Side-chain swaps in a minibinder against a cytochrome c domain-containing protein

The target was a cytochrome c domain-containing protein from Pseudomonadota.

Target sequence: MLASEPGAARLASLCLLMALAPFAGAQQPANAKLTQCFTCHGQDGLAKVPDAPNLAGQNESYVVKALQDYRSGARKHEVMSMMAKPLSDADIAQAAAYFSGIQIEVKKTR

Starting binder: MKFVLRTTSGRLVVYDLEELVREYGLSERLARRVEFVLSIINGLEYSEEQMEEVMREIEELLNQ

The predicted pose of the binder on its target:
Amino acid sequence: MLASEPGAARLASLCLLMALAPFAGAQQPANAKLTQCFTCHGQDGLAKVPDAPNLAGQNESYVVKALQDYRSGARKHEVMSMMAKPLSDADIAQAAAYFSGIQIEVKKTR
Amino acid sequence: MKFVLRTTSGRLVVYDLEELVREYGLSERLARRVEFVLSIINGLEYSEEQMEEVMREIEELLNQ
């Protein structure tokens, strides 16, 4: 029974550590906005709808510029203009890094 | 069928597809396009300024 009182002190320390843990783990998932992209572009970067391009292996700077242009209105598309509008620069960088990092391989025709 | 957009200030903008079809006289083809666009952006959060831009773009779609 007295061994459970050290458990109460441990629980107090655990509560303090758990209070600090929310700061370390309270981030919105870095890929939360990426899930929105996958509906049309695919998690593998292979488009799921006819009006979306494949993004697998696309040049990173191209993706950044395209998303910036959709967001600003310099480039227009009835879906991507609305999708890009709330993206932060960090979101754009993350999406560009993700899709450009998908490895692609060209098969020989013969 | 209802689609909800929200602003960073907490304001909600609701689009009701059946109401839009009736109000704008949407053809079946245009109604399907509107449903697709709204379904993709459903639940997104915009600043107040961005929301005004999105609402204008949706209005343009509805008047095609």

Every structure and outcome here was predicted; none was measured.

1. The first trial applied I40M/Y46I to the starting binder. I40, in helix 2, lay against target C40 and M83, while loop residue Y46 hydrogen-bonded to the target's M82 backbone and touched its K85 and P86. When the swaps were introduced, the predicted complex was weaker. No reliable pose emerged, and neither swap could be blamed alone, although isoleucine lacks tyrosine's hydrogen-bonding hydroxyl.

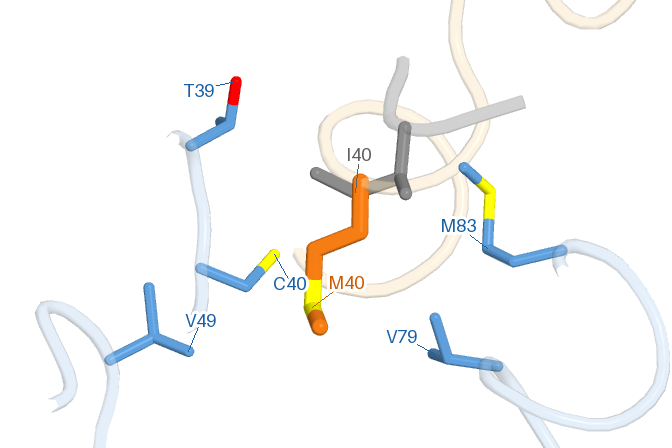
Binder swap I40M, old side chain gray and new orange, with target T39, C40, V49, V79 and M83 in blue. In every panel, a dashed line is a polar contact in that particular model; a bond that most other predictions lack is treated as absent in the text.

2. V37Y replaced a helix 2 valine that rested on target E78 and M82. Introducing it gave a steep decline in predicted binding. The binder could not be placed with confidence, plausibly because the aromatic ring was too large for the space that valine had filled.

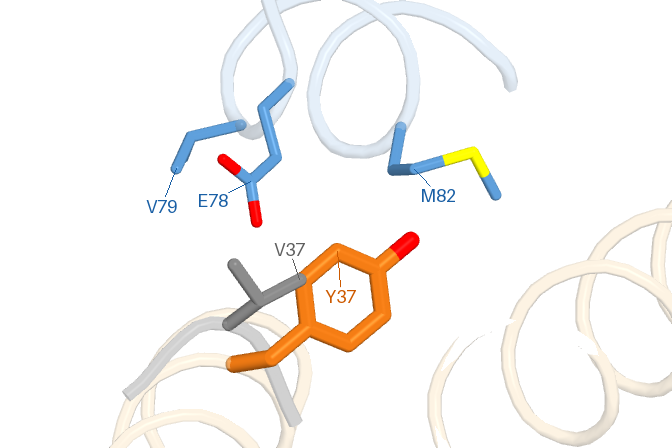
Binder swap V37Y beside target E78, V79 and M82.

3. I40Y put a ring where isoleucine had met target C40 and M83. Relative to the parent sequence, still the starting binder, it made the modelled interaction weaker. There was no dependable pose to inspect, but excess bulk was a reasonable explanation.

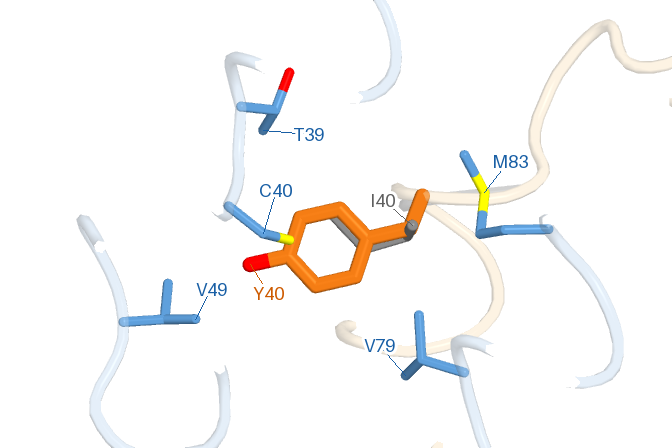
Binder swap I40Y near target C40, V79 and M83.

4. V37N/E57Q changed the valine on target E78 and M82, and a helix 3 glutamate that touched target M82 and formed a salt bridge with target K85. With both introduced, the computed complex was weaker. N37 kept the valine's partners and added a hydrogen bond to target E78, and binder F36 gained contact with target V79. Q57 only grazed the target, so looser packing there may have outweighed those gains, though the swaps were not separated.

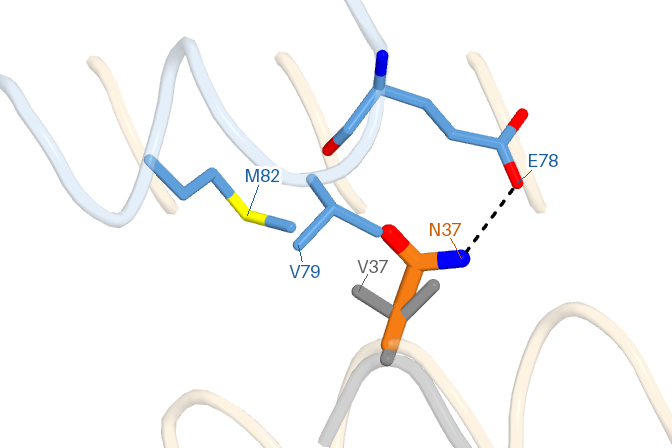
Binder swap V37N with target E78, V79 and M82.

5. Q50D altered a helix 3 glutamine that lay against target K85 and hydrogen-bonded to its backbone. The swap brought essentially no shift in predicted binding, and the parent sequence was retained. D50 still touched the lysine but lost the hydrogen bond; attraction between their opposite charges may have compensated.

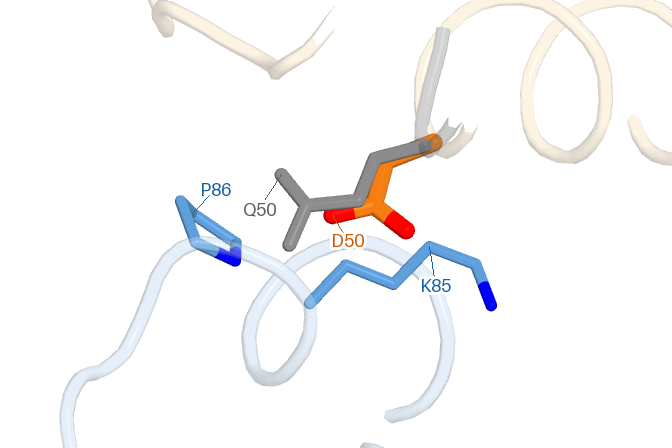
Binder swap Q50D beside target K85 and P86.

6. I41V/Q50M shortened a helix 2 isoleucine on target M82 and replaced the glutamine bonded to the target's K85 backbone. Relative to the parent sequence, the pair weakened the predicted interaction. The pose was uncertain. Since Q50D had shed that hydrogen bond without evident cost, reduced packing at binder position 41 was a plausible, unproven cause.

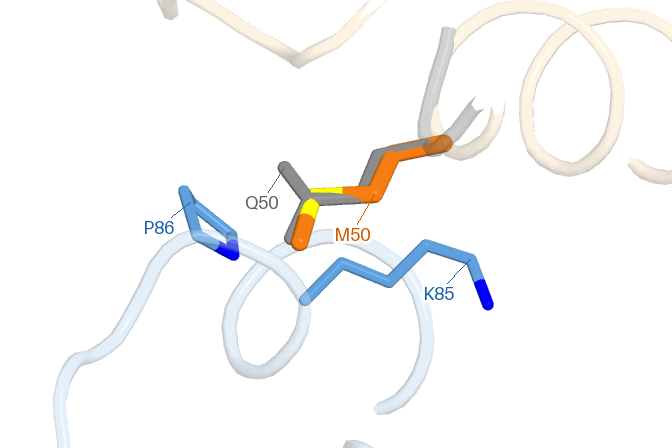
Binder swap Q50M beside target K85 and P86.

7. I40V removed one carbon from the side chain touching target C40 and M83. When it was introduced, the modelled complex was tighter, and the variant became the parent sequence. V40 kept only target M83, while binder F36 now met target V79. The smaller branched residue probably let helix 2 settle more comfortably against the target.

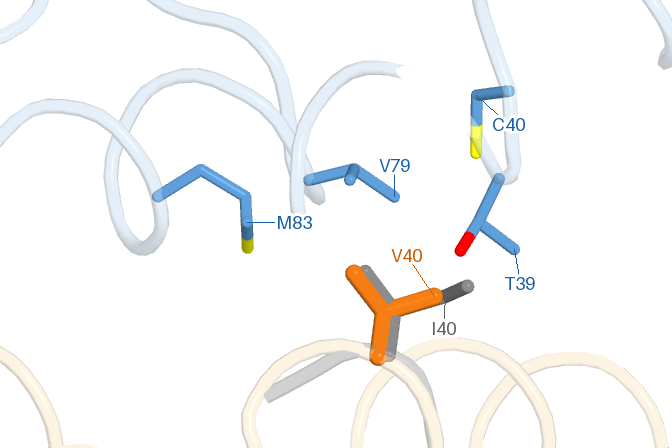
Binder swap I40V among target T39, C40, V79 and M83.

8. V40M lengthened the new valine, which rested on target M83. The result was a decline in predicted binding. M40 reached target T39, C40 and V79 but gave up M83. Together with the isoleucine and tyrosine results, this suggested that a compact fit mattered more here than reaching additional neighbours.

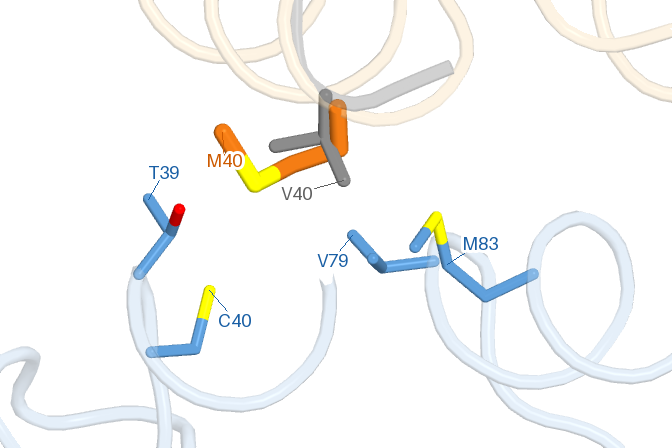
Binder swap V40M among target T39, C40, V79 and M83.

9. R33L replaced the helix 2 arginine that formed a salt bridge with target E78. Relative to the parent sequence, it made the computed interaction far weaker. No trustworthy pose remained. Leucine cannot pair with a carboxylate, so the charge pair had probably helped to anchor the helix.

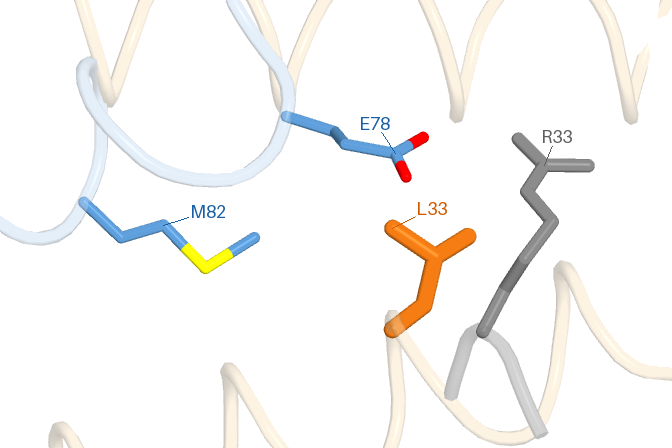
Binder swap R33L, overlaid on the earlier pose, with target E78 and M82.

10. E35L/V37T changed two helix 2 residues: E35 had no consistent target contact, and V37 touched target E78 and M82. When both were introduced, the predicted complex was much weaker. Without a reliable pose, contacts could not explain the loss, which might have come from either swap or their combination.

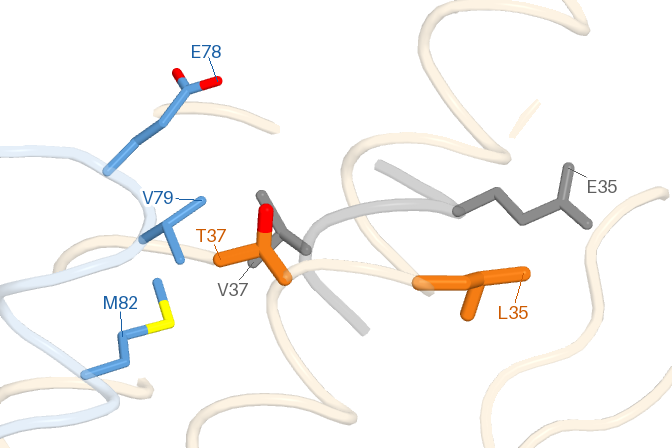
Binder swaps E35L/V37T, overlaid on the earlier pose, with target E78, V79 and M82.

11. V54L enlarged a helix 3 valine that touched target K85 in this parent sequence. Introducing it lowered the expected binding strength. L54 lay against target M82 instead, and its extra bulk may have disturbed the fit of the other binder side chains around that methionine.

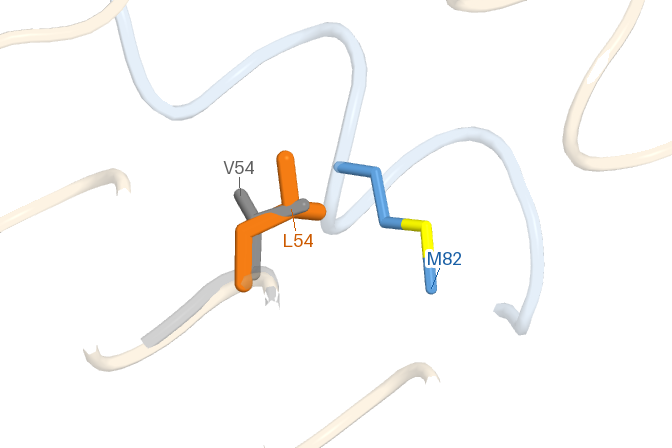
Binder swap V54L beside target M82, with the old binder overlaid on the new pose.

12. L44G/Y46W altered the binder's loop, where L44 touched target M83, and Y46 touched target P86 and hydrogen-bonded to the target's M82 backbone. Compared with the parent sequence, the modelled interaction was far weaker. The binder's placement was unresolved. Losing both the leucine side chain and the tyrosine hydroxyl could have loosened the loop's hold.

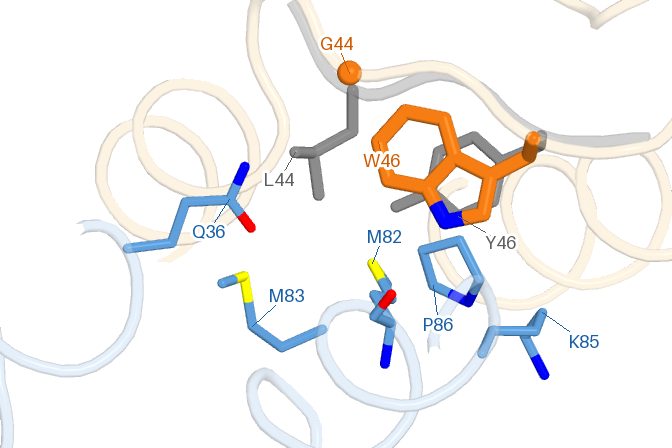
Binder swaps L44G/Y46W, overlaid on the earlier pose, with target Q36, M82, M83, K85 and P86.

13. L44G alone removed the leucine that covered target M83. With this swap in place, the predicted complex was weaker. G44 made no lasting target contact, consistent with a loss of hydrophobic packing. The drop was smaller than in trial 12, suggesting that Y46W had done further harm there.

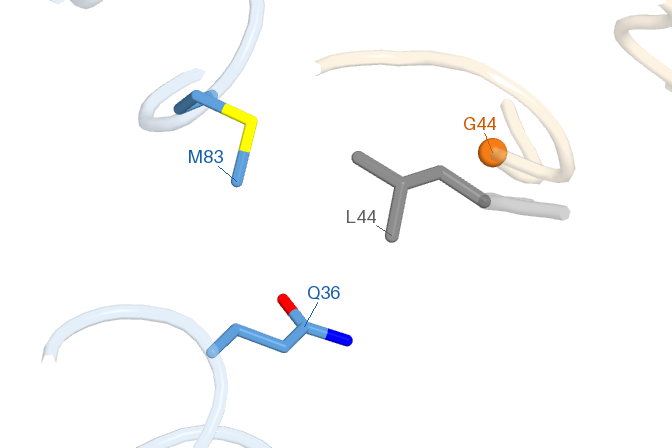
Binder swap L44G near target Q36 and M83.

14. E57M exchanged the glutamate paired with target K85 for a flexible, nonpolar side chain. What followed was an improvement in predicted binding, and the swap was carried forward. M57 settled against target S81 and M82, while binder V54 lost contact with target K85. Packing here was apparently worth more than the salt bridge, perhaps because charged groups pay a price for shedding water at an interface.

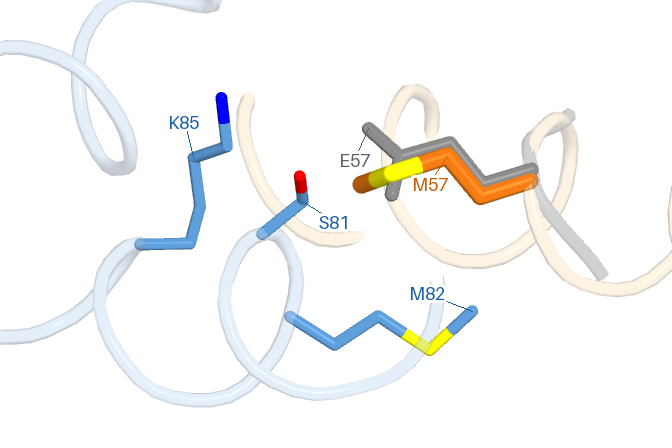
Binder swap E57M with target S81, M82 and K85.

15. F36Q/E45Q replaced a helix 2 phenylalanine on target V49 and V79, and a loop glutamate that just brushed target P86. Relative to the parent sequence, the pair made the computed interaction weaker. Q45 still brushed the proline, but the binder's Q36 had no stable target contact. Binder V37 also lost target E78, which gained a hydrogen bond from binder Q64. Removing the ring from two nonpolar valines seemed the likelier cause, though it was not tested alone.

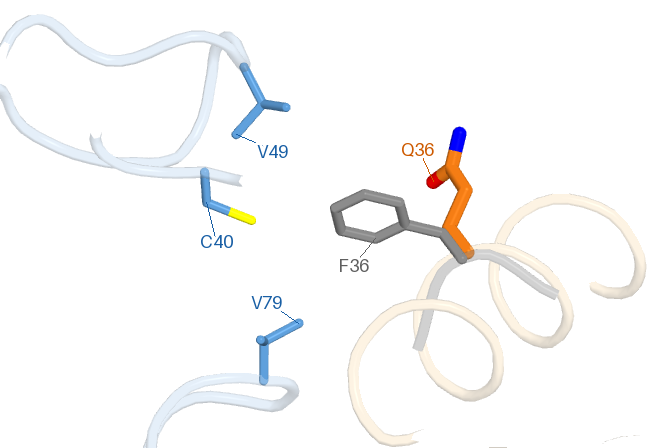
Binder swap F36Q near target C40, V49 and V79.

16. Y46Q/M57E changed the tyrosine that engaged the target's M82 backbone, K85 and P86, and the methionine on target S81 and M82. When the pair was introduced, the modelled complex was far weaker. No convincing pose was found. M57E undid the swap of trial 14, and losing the tyrosine ring may have added to the cost.

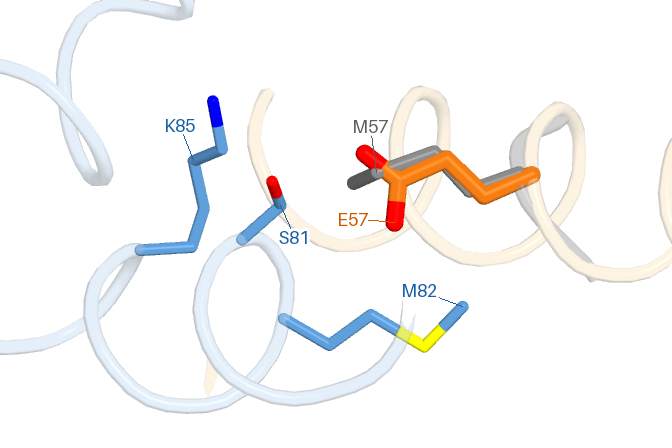
Binder swap M57E, overlaid on the earlier pose, with target S81, M82 and K85.

17. L12E/V37T changed a strand 2 leucine with no regular target contact and the valine on target E78 and M82. Introducing them improved predicted binding, and both entered the parent sequence. E12 made no consistent contact either; T37 touched target V79 and M82, and binder I41 gained target M83. Threonine, close to valine in shape, may have allowed a small repacking. Yet V37T had also appeared in trial 10, so context evidently mattered, and neither swap could take sole credit.

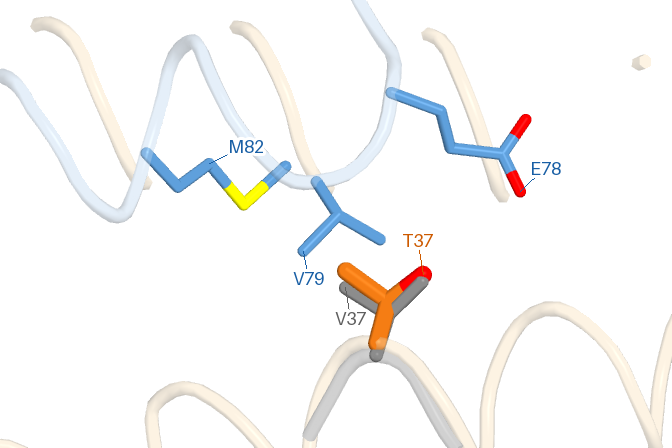
Binder swap V37T with target E78, V79 and M82.

18. V40I/V54F enlarged two binder valines, V40 on target V79 and M83, and V54 on target M82. Relative to the parent sequence, the pair made the predicted interaction far weaker. No pose was dependable, but crowding would fit the earlier trials, in which valine had outperformed larger residues at both positions.

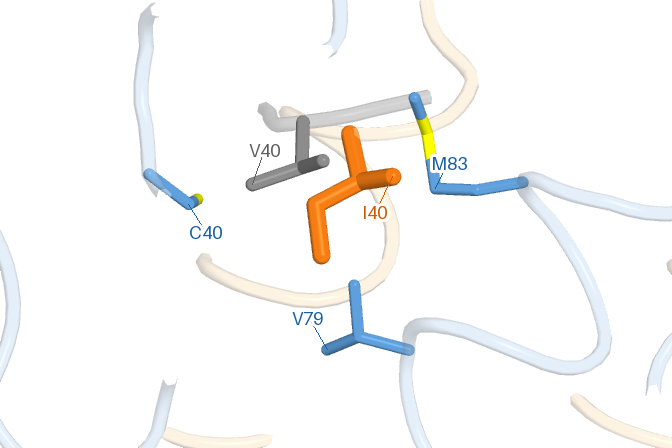
Binder swap V40I, overlaid on the earlier pose, with target C40, V79 and M83.

The best design came from trial 17 and carried L12E/V37T/I40V/E57M. It was predicted to bind far better than the starting binder, and its interface was modelled with confidence.

Final binder: MKFVLRTTSGREVVYDLEELVREYGLSERLARRVEFTLSVINGLEYSEEQMEEVMRMIEELLNQ

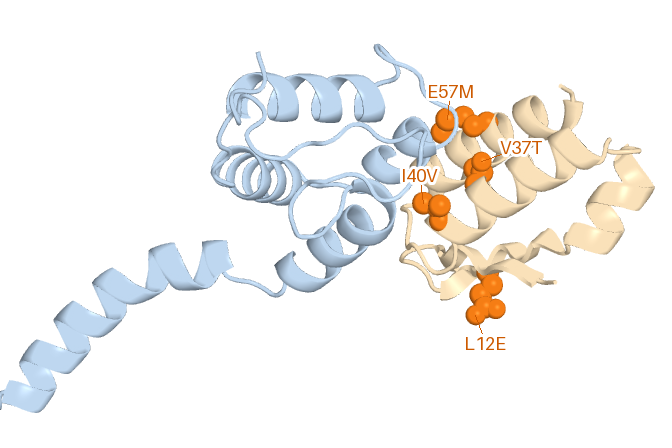
The final complex, with the target pale blue, the binder pale orange and the side chains changed from the start as orange spheres.

The predictions favored a close, largely nonpolar fit around target V79, M82 and M83. Binder T37, I41, V54, M57 and I58 surrounded target M82; binder V40, I41 and L44 covered target M83; and binder F36, T37 and V40 met target V79. Binder positions 37, 40 and 54 did best with small, branched side chains: valine at 40 and 54, and valine or, alongside E12, threonine at 37. Leucine was preferred to glycine at 44, and methionine to glutamate at 57. Keeping F36, I41 and Y46 was also favored, although that evidence came only from paired swaps.

Polar contacts bordered this patch. Binder R33 paired with target E78, binder Y46 hydrogen-bonded to the target's M82 backbone, and binder E53, never varied, paired with target K85. Binder position 50 accepted either glutamine or aspartate. The predictions argued against giving up the positive charge at binder position 33, stripping the loop of its contacting side chains, or adding bulk at 37, 40 and 54.